Reworking a minibinder against an archaeal DUF1844 protein

The surface under this binder was mostly helical, with leucines, valines and a phenylalanine set among polar and charged side chains. It belonged to a DUF1844 domain-containing protein from a Candidatus Bathyarchaeota archaeon, and the 90-residue minibinder lay against it mainly through its first helix. All structures and binding effects here were inferred by computation, not observed in experiments.

The target sequence, possibly one domain of the protein: MSDPSGQPVELLQLDIEEILQFFISVTSTKSVLYLGANLTADQEPNKDLEKARISIDTTRMLVETLKPLISKEEAKQLNEVVSNLQLAYVKEAD

The starting binder: MDTKILAIITLVRFKYLVAFFRIKASPVLSPSVKRGFIKRLRDIFTEALDSVSNSDPDEAEEIFEEFEEKLKEVEKEEAKEERRERRRRR

A model of the two together, with the target as the first chain:
Amino acid sequence: MSDPSGQPVELLQLDIEEILQFFISVTSTKSVLYLGANLTADQEPNKDLEKARISIDTTRMLVETLKPLISKEEAKQLNEVVSNLQLAYVKEAD
Amino acid sequence: MDTKILAIITLVRFKYLVAFFRIKASPVLSPSVKRGFIKRLRDIFTEALDSVSNSDPDEAEEIFEEFEEKLKEVEKEEAKEERRERRRRR
Repeated sequence: MSDPSGQPVELLQLDIEEILQFFISVTSTKSVLYLGANLTADQEPNKDLEKARISIDTTRMLVETLKPLISKEEAKQLNEVVSNLQLAYVKEAD
Repeated sequence: MDTKILAIITLVRFKYLVAFFRIKASPVLSPSVKRGFIKRLRDIFTEALDSVSNSDPDEAEEIFEEFEEKLKEVEKEEAKEERRERRRRR
């Protein structure tokens, strides 16, 4: 039951494209949190537009790095996530 | 896109990937059993994304709750299969 090596050992067992996909999911989720979204009923929104910009830019760079390693269909889906995050940022920054 | 719908899309992807990596990292499940669970997760994920994309924010919350229930069912079945495999090794 225990996880003796924790998260770092499990991550080292993954291929780089799997690591990138996981990081993209984390930074895109943080992006919506920093835009003020409420992901669960018991989580407080943590709106912070400066950090939202950082996490969105990071997500974009990670997606650009991952794109040559994945299918065109998945790349299109991830580009759409980035585009929607950028649009949401503009709406909140107004 | 509505910000709540975007948030649900990102969360569906995140929770799917957490479940995917948990199954992939299992030290006891055979590759064929892992492929079966991974196929179920992918189908659950794809269906949820499609449904959320065609929904309004209230419907999206309902879809997300159903998605989480389906993930919990896979997690329970994975845990049961792991216990069965450990008993075989004794």

Each mutant was built on the best design so far and compared with it. Swaps always refer to the binder.

1. The first mutant combined Leu17Trp and Ser55Ala. Leu17 rested against the target's Gln21 and Phe22, while Ser55 sat in a loop without lasting target contact. It was predicted to bind far better, and both swaps were kept. Trp17 also reached target Ser25, binder Arg13 gained a hydrogen bond to target Gln21, and binder Phe20 met target Glu18. The broad indole ring probably covered this patch more fully than leucine, though it was never tested alone.

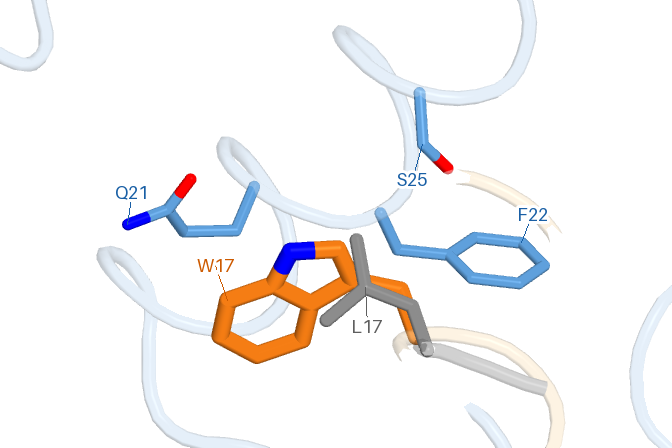
Leu17Trp beside target Gln21, Phe22 and Ser25, with the old side chain gray, the new one orange and target residues blue. Throughout, dashed lines are the polar contacts of just the one model drawn; some don't hold up in repeat predictions, and the text doesn't count them.

2. Ile9Glu, Phe20Thr and Phe21Glu came next. Ile9 grazed target Val81, Phe20 lay against target Glu18, and Phe21 met target Glu10, Leu11 and Leu14. Binding was predicted to weaken sharply, so the swaps were dropped. No reliable bound structure emerged, but an acid facing leucines and a glutamate was a plausible liability.

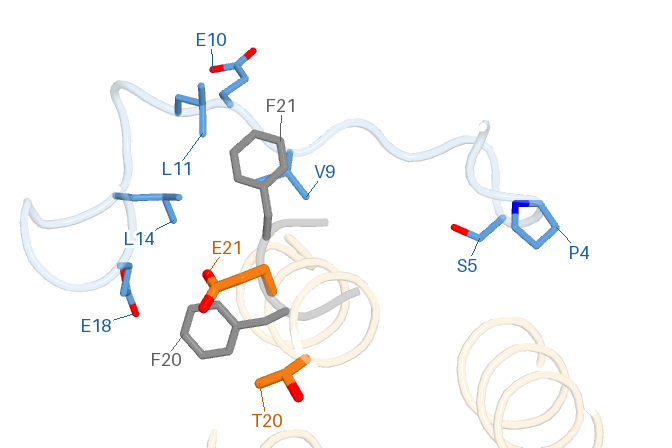
Phe21Glu and Phe20Thr with target Glu10, Leu11, Leu14 and Glu18.

3. Phe20Thr returned with Phe21Trp, replacing the same two rings over the target's Glu18 and its Glu10, Leu11 and Leu14. This pair was predicted to bind worse and was discarded. Trp21 retained phenylalanine's partners, whereas Thr20 lost touch with the target. Threonine may have been too short, although the bulkier tryptophan could also have contributed.

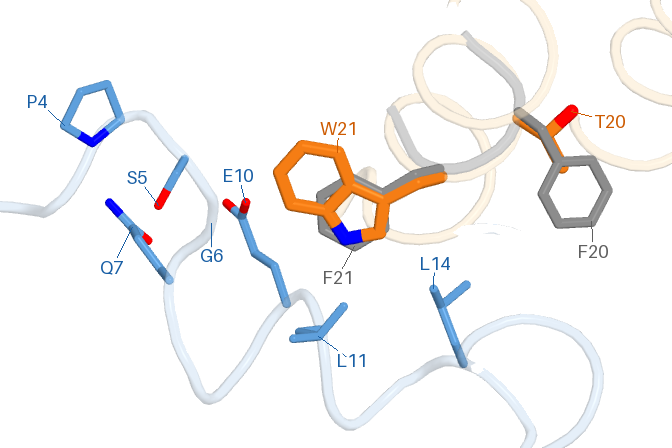
Phe21Trp and Phe20Thr with target Glu10, Leu11 and Leu14.

4. Phe14His and Phe21His changed the ring on target Ser25 and Val26 and the ring on target Glu10, Leu11 and Leu14. Predicted binding stayed about the same, and neither was adopted. His14 gave up Val26 but hydrogen-bonded to Ser25, while His21 kept its neighbors. Both sites seemed to tolerate a smaller, more polar ring.

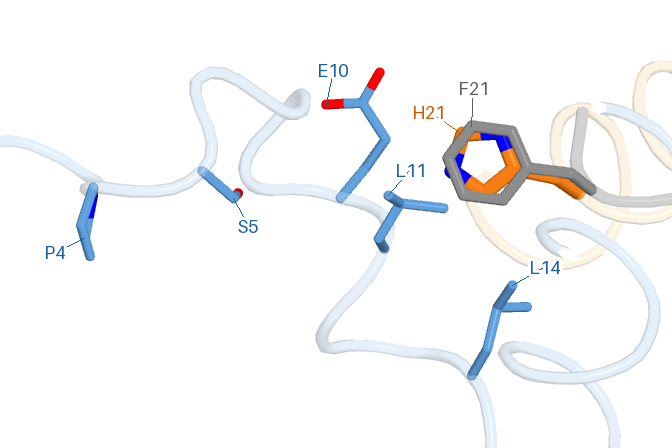
Phe21His with target Glu10, Leu11 and Leu14.

5. Leu6Glu, Phe14Tyr and Lys24Gln were made together. Leu6 nestled among target Val32, Asn84 and Leu85, Phe14 covered target Ser25 and Val26, and Lys24 touched target Leu14 and formed a salt bridge with Glu18. The mutant was predicted to bind far worse and was set aside. Its placement was too uncertain to read contacts from. Burying a charge at position 6 and removing the salt bridge were both possible causes.

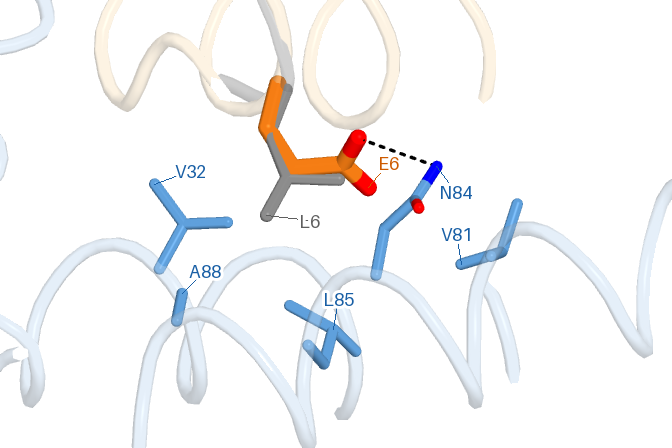
Leu6Glu with target Val32, Val81, Asn84, Leu85 and Ala88.

6. Thr3Leu, Thr10Val and Leu11Tyr altered the early turns of the first helix. Thr3 brushed target Ala37, Thr10 met target Ser28 and Thr29, with a backbone hydrogen bond to the latter, and Leu11 touched target Leu39. These swaps were predicted to strengthen binding, and all were carried forward. On the target, Leu3 now lay against Leu35 and Ala37, Val10 added Val32 while preserving the hydrogen bond, and Tyr11 spanned Thr29 and Leu39. Fuller hydrophobic coverage probably helped, but no single swap could be credited.

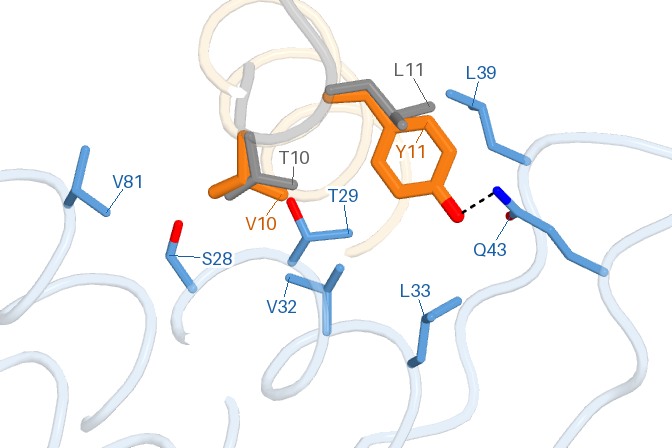
Thr10Val and Leu11Tyr with target Ser28, Thr29, Val32 and Leu39.

7. Ala25Leu enlarged a residue that skimmed target Glu10, and Ser53Lys changed one in the second helix, clear of the target. The predicted effect was negligible, so neither stayed. Leu25 reached target Glu10 and Leu14, while binder Phe21 traded target Leu11 for Glu18 and Phe22. Contacts may have been redistributed more than improved.

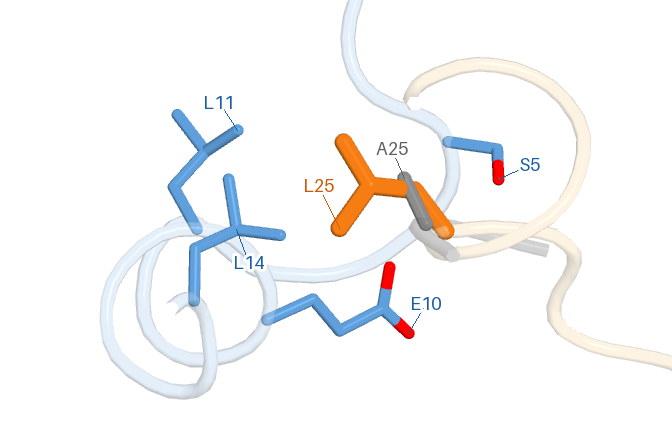
Ala25Leu with target Glu10, Leu11 and Leu14.

8. Phe14Tyr and Phe20Tyr added hydroxyls to the ring on target Ser25 and Val26 and the ring on target Glu18. The mutant was predicted to bind about as well and was not kept. Both rings held their contacts, and Tyr20 hydrogen-bonded to Glu18, perhaps merely replacing a bond to water. This tolerance made Tyr14 a less likely culprit in mutant 5.

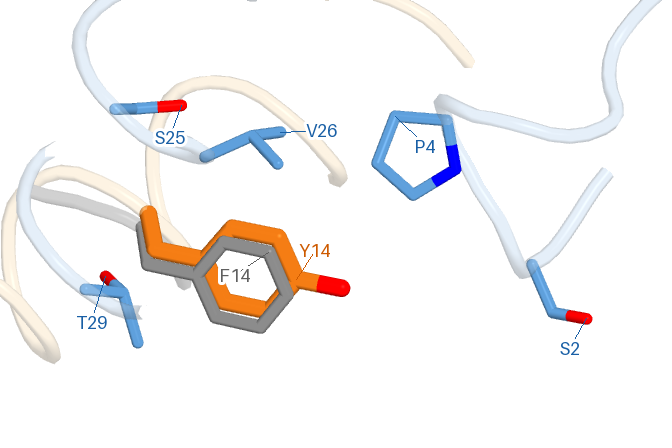
Phe14Tyr with target Ser25, Val26 and Thr29.

9. Phe14Tyr and Phe20Tyr, again over target Ser25, Val26 and Glu18, were joined by Lys76Glu at a third-helix site with no stable target contact. Predicted binding was essentially unchanged, and the swaps were left behind. The tyrosines behaved as before, and Glu76 stayed off the interface, which probably explained why reversing its charge mattered little.

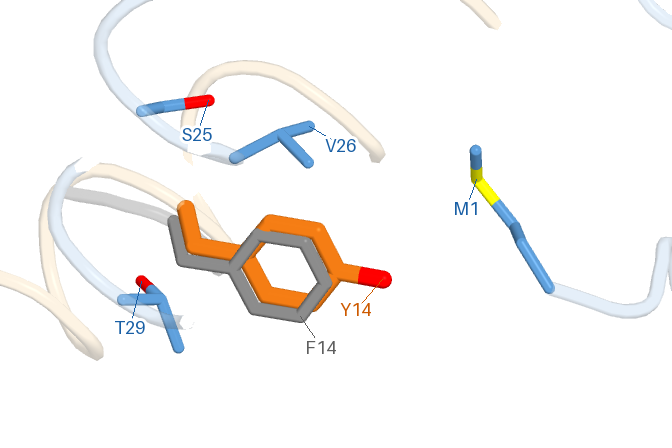
Phe14Tyr near target Met1, Ser25, Val26 and Thr29.

10. Ile8Val, Ile9Phe and Phe20Leu followed. Ile8 lightly touched target Leu39, Ile9 by now had no consistent partner, and Phe20 leaned on target Glu18. The combination was predicted to weaken binding and was rejected. Val8 settled against Leu39, but neither Phe9 nor Leu20 engaged the target. As with threonine earlier, position 20 may have missed its ring.

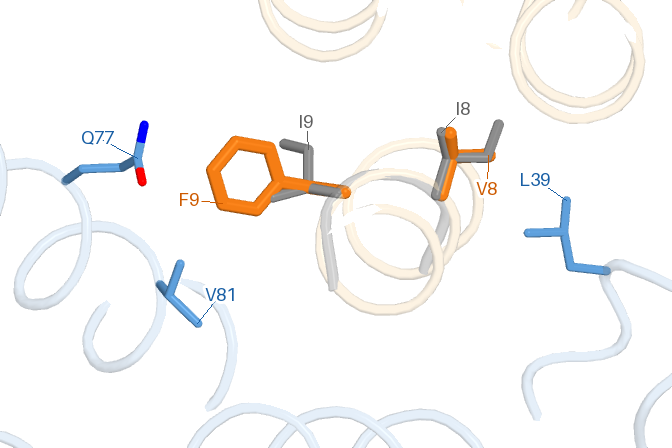
Ile8Val and Ile9Phe with target Leu39, Gln77 and Val81.

11. Ala25Leu, at the fringe of target Glu10, was paired with Asn54Val, away from the interface in the second helix. Little change in binding was predicted, and neither was retained. Leu25 met target Glu10, Leu11 and Leu14, and binder Ala7 reached target Leu39. Binder Phe21 again left target Leu11 for Glu18 and Phe22, suggesting another even trade.

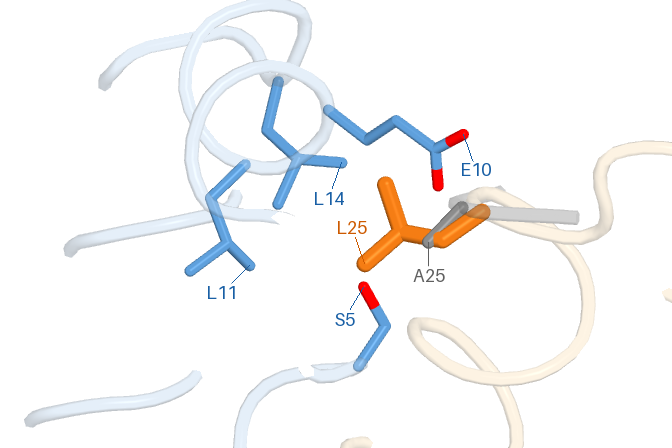
Ala25Leu with target Ser5, Glu10, Leu11 and Leu14.

12. Leu3Ala, Leu6Phe and Tyr11Pro replaced the residues lying on target Leu35 and Ala37, on Val32, Asn84 and Leu85, and on Thr29 and Leu39, respectively. This mutant was predicted to bind much worse and went no further. The binder shifted, Ala3 lost contact, Phe6 left Val32 and Pro11 kept only Leu39. Binder Val10 also lost its backbone hydrogen bond. Proline, which lacks the amide hydrogen a helix relies on, may have compounded the loss of hydrophobic coverage.

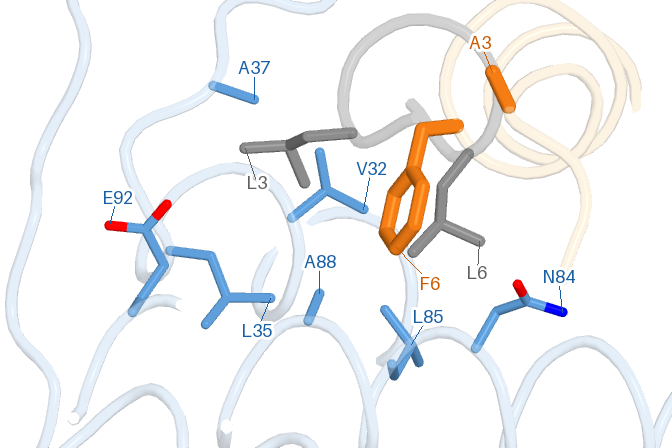
Leu6Phe and Leu3Ala with target Val32, Leu35, Ala37, Asn84 and Leu85.

13. Leu6Phe was next combined with Phe20Tyr and Lys24Ser. Leu6 sat among target Val32, Asn84 and Leu85, while Phe20 and Lys24 shared target Glu18, with the lysine also touching Leu14. Weaker binding was predicted, and the swaps were dropped. Phe6 added target Val81 and Tyr20 hydrogen-bonded to Glu18, but Ser24 could not form the salt bridge. Binder Met1 and Leu3 slipped off target Asn84 and Leu35. Since Tyr20 had been tolerated, crowding at position 6 or the missing charge seemed likelier causes.

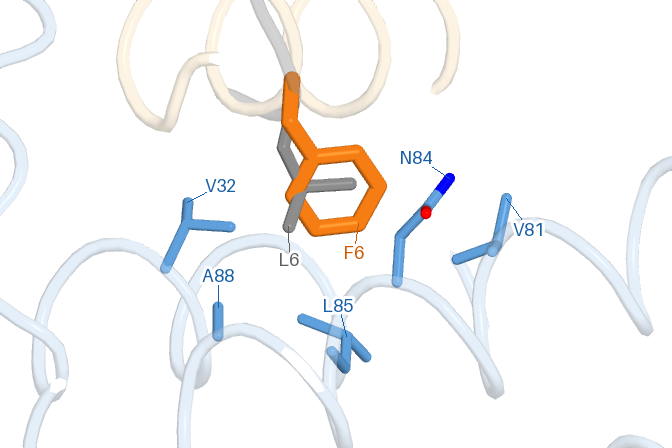
Leu6Phe with target Val32, Val81, Asn84, Leu85 and Ala88.

14. Ile9Phe, Arg13Glu and Pro27Glu came together. Of the old residues, only Arg13 steadily engaged the target, hydrogen-bonding to Gln21 and lying along Leu78. The mutant was predicted to bind worse and was not pursued. Phe9 found target Gln77 and Val81, Glu27 remained free, and Glu13 abandoned both of arginine's partners for a hydrogen bond to Gln77. The shorter acid may have been unable to cover Leu78.

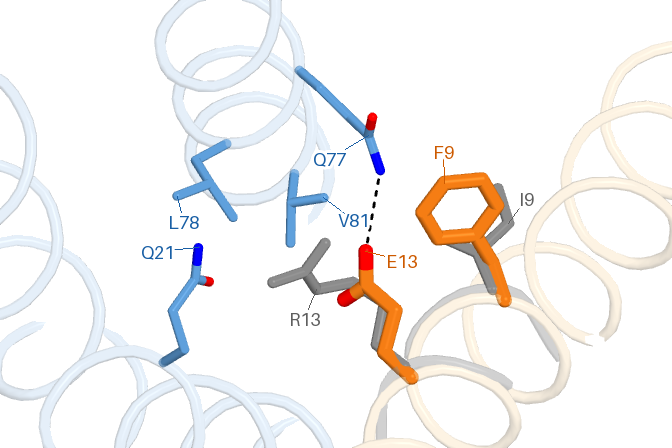
Arg13Glu and Ile9Phe with target Gln21, Gln77, Leu78 and Val81.

15. Tyr11Phe changed the ring on target Thr29 and Leu39, and Arg13Tyr replaced the link to target Gln21 and Leu78. Binding was predicted to hold roughly level, so the best design so far stood. Phe11 added target Val32 and Leu33, and Tyr13 kept Leu78, but the hydrogen bonds from binder positions 10 and 13 disappeared. Extra nonpolar contact may have offset them.

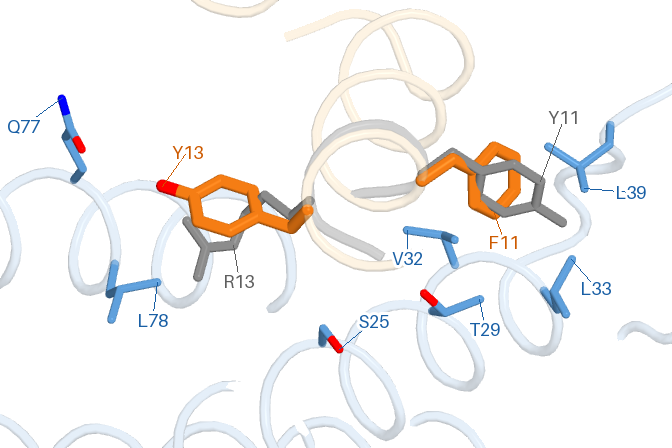
Tyr11Phe and Arg13Tyr with target Thr29, Val32, Leu33, Leu39 and Leu78.

16. Met1Asn, Val10Glu and Arg42Glu were tried next. Met1 touched target Asn84, Val10 met target Ser28, Thr29 and Val32, and Arg42 lay off the interface. The swaps were predicted to weaken binding and were discarded. Asn1 moved to target Leu87 and Lys91. Glu10 in the binder kept the backbone hydrogen bond and gained one to Ser28, but stopped packing against Thr29. Placing a charge beside Val32 may have cost more than the new bond returned.

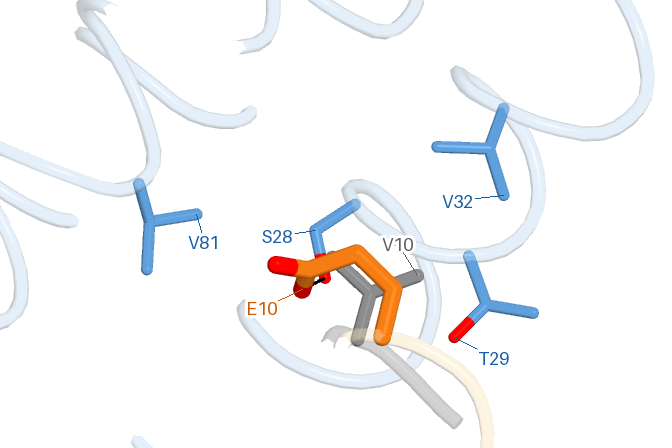
Val10Glu with target Ser28, Thr29, Val32 and Val81.

17. Ile9Val shortened a residue with no regular target partner, and Arg13Glu again replaced the arginine on target Gln21 and Leu78. The pair was predicted to bind worse and was not kept. Val9 stayed clear, and Glu13 only grazed target Ser25 and Val81. Losing Leu78 coverage fitted both glutamate mutants, although position 9 changed in each too.

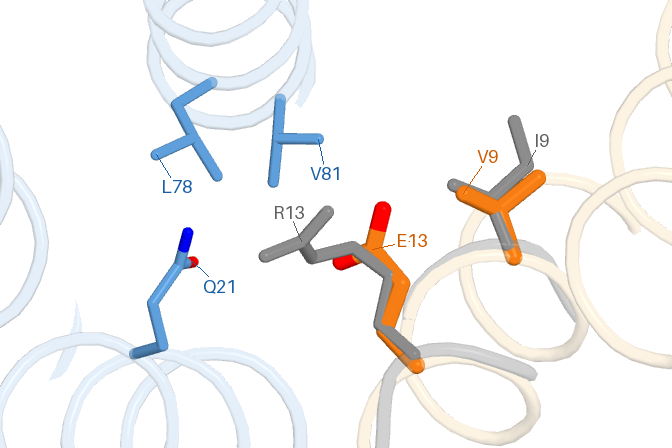
Arg13Glu and Ile9Val with target Gln21, Leu78 and Val81.

The best design overall was mutant 6, carrying Thr3Leu, Thr10Val, Leu11Tyr, Leu17Trp and Ser55Ala. It was predicted to bind far better than the starting binder, with a confidently modelled interface.

Its sequence: MDLKILAIIVYVRFKYWVAFFRIKASPVLSPSVKRGFIKRLRDIFTEALDSVSNADPDEAEEIFEEFEEKLKEVEKEEAKEERRERRRRR

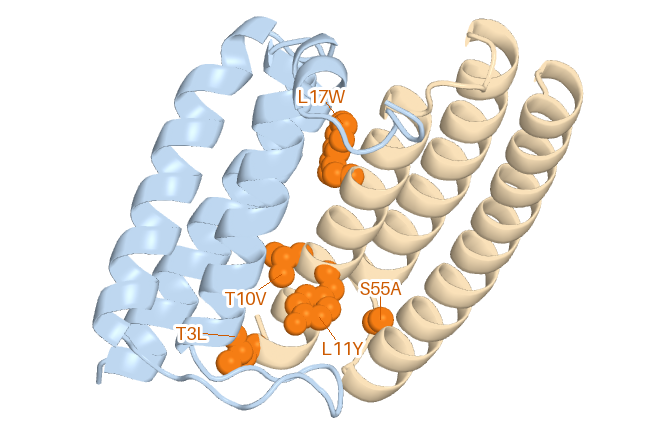
The final complex, with the target pale blue, the binder pale orange and side chains that differ from the start as orange spheres.

For this target, the predictions favored a helix with a long, largely hydrophobic face. At one end, they favored binder Leu3 against target Leu35 and Ala37, Leu6 among Val32, Asn84 and Leu85, and Val10 over Ser28, Thr29 and Val32. Tyrosine or phenylalanine at binder position 11 covered target Thr29 and Leu39, the latter also touched by binder Phe64. In the middle, they favored tryptophan at 17 across target Gln21, Phe22 and Ser25, with arginine or tyrosine at 13 covering Leu78. Binder position 14 accepted phenylalanine, tyrosine or histidine near target Ser25. At the far end, phenylalanine or tyrosine at 20 and lysine at 24 suited target Glu18, while phenylalanine or histidine at 21 suited target Leu11 and Leu14.

The predictions disfavored mutants with glutamate at binder positions 6, 10, 13 or 21, phenylalanine at 6, proline at 11, a nonaromatic residue at 20 or a neutral one at 24. Each of those swaps came with others, so they were grounds for caution rather than isolated effects.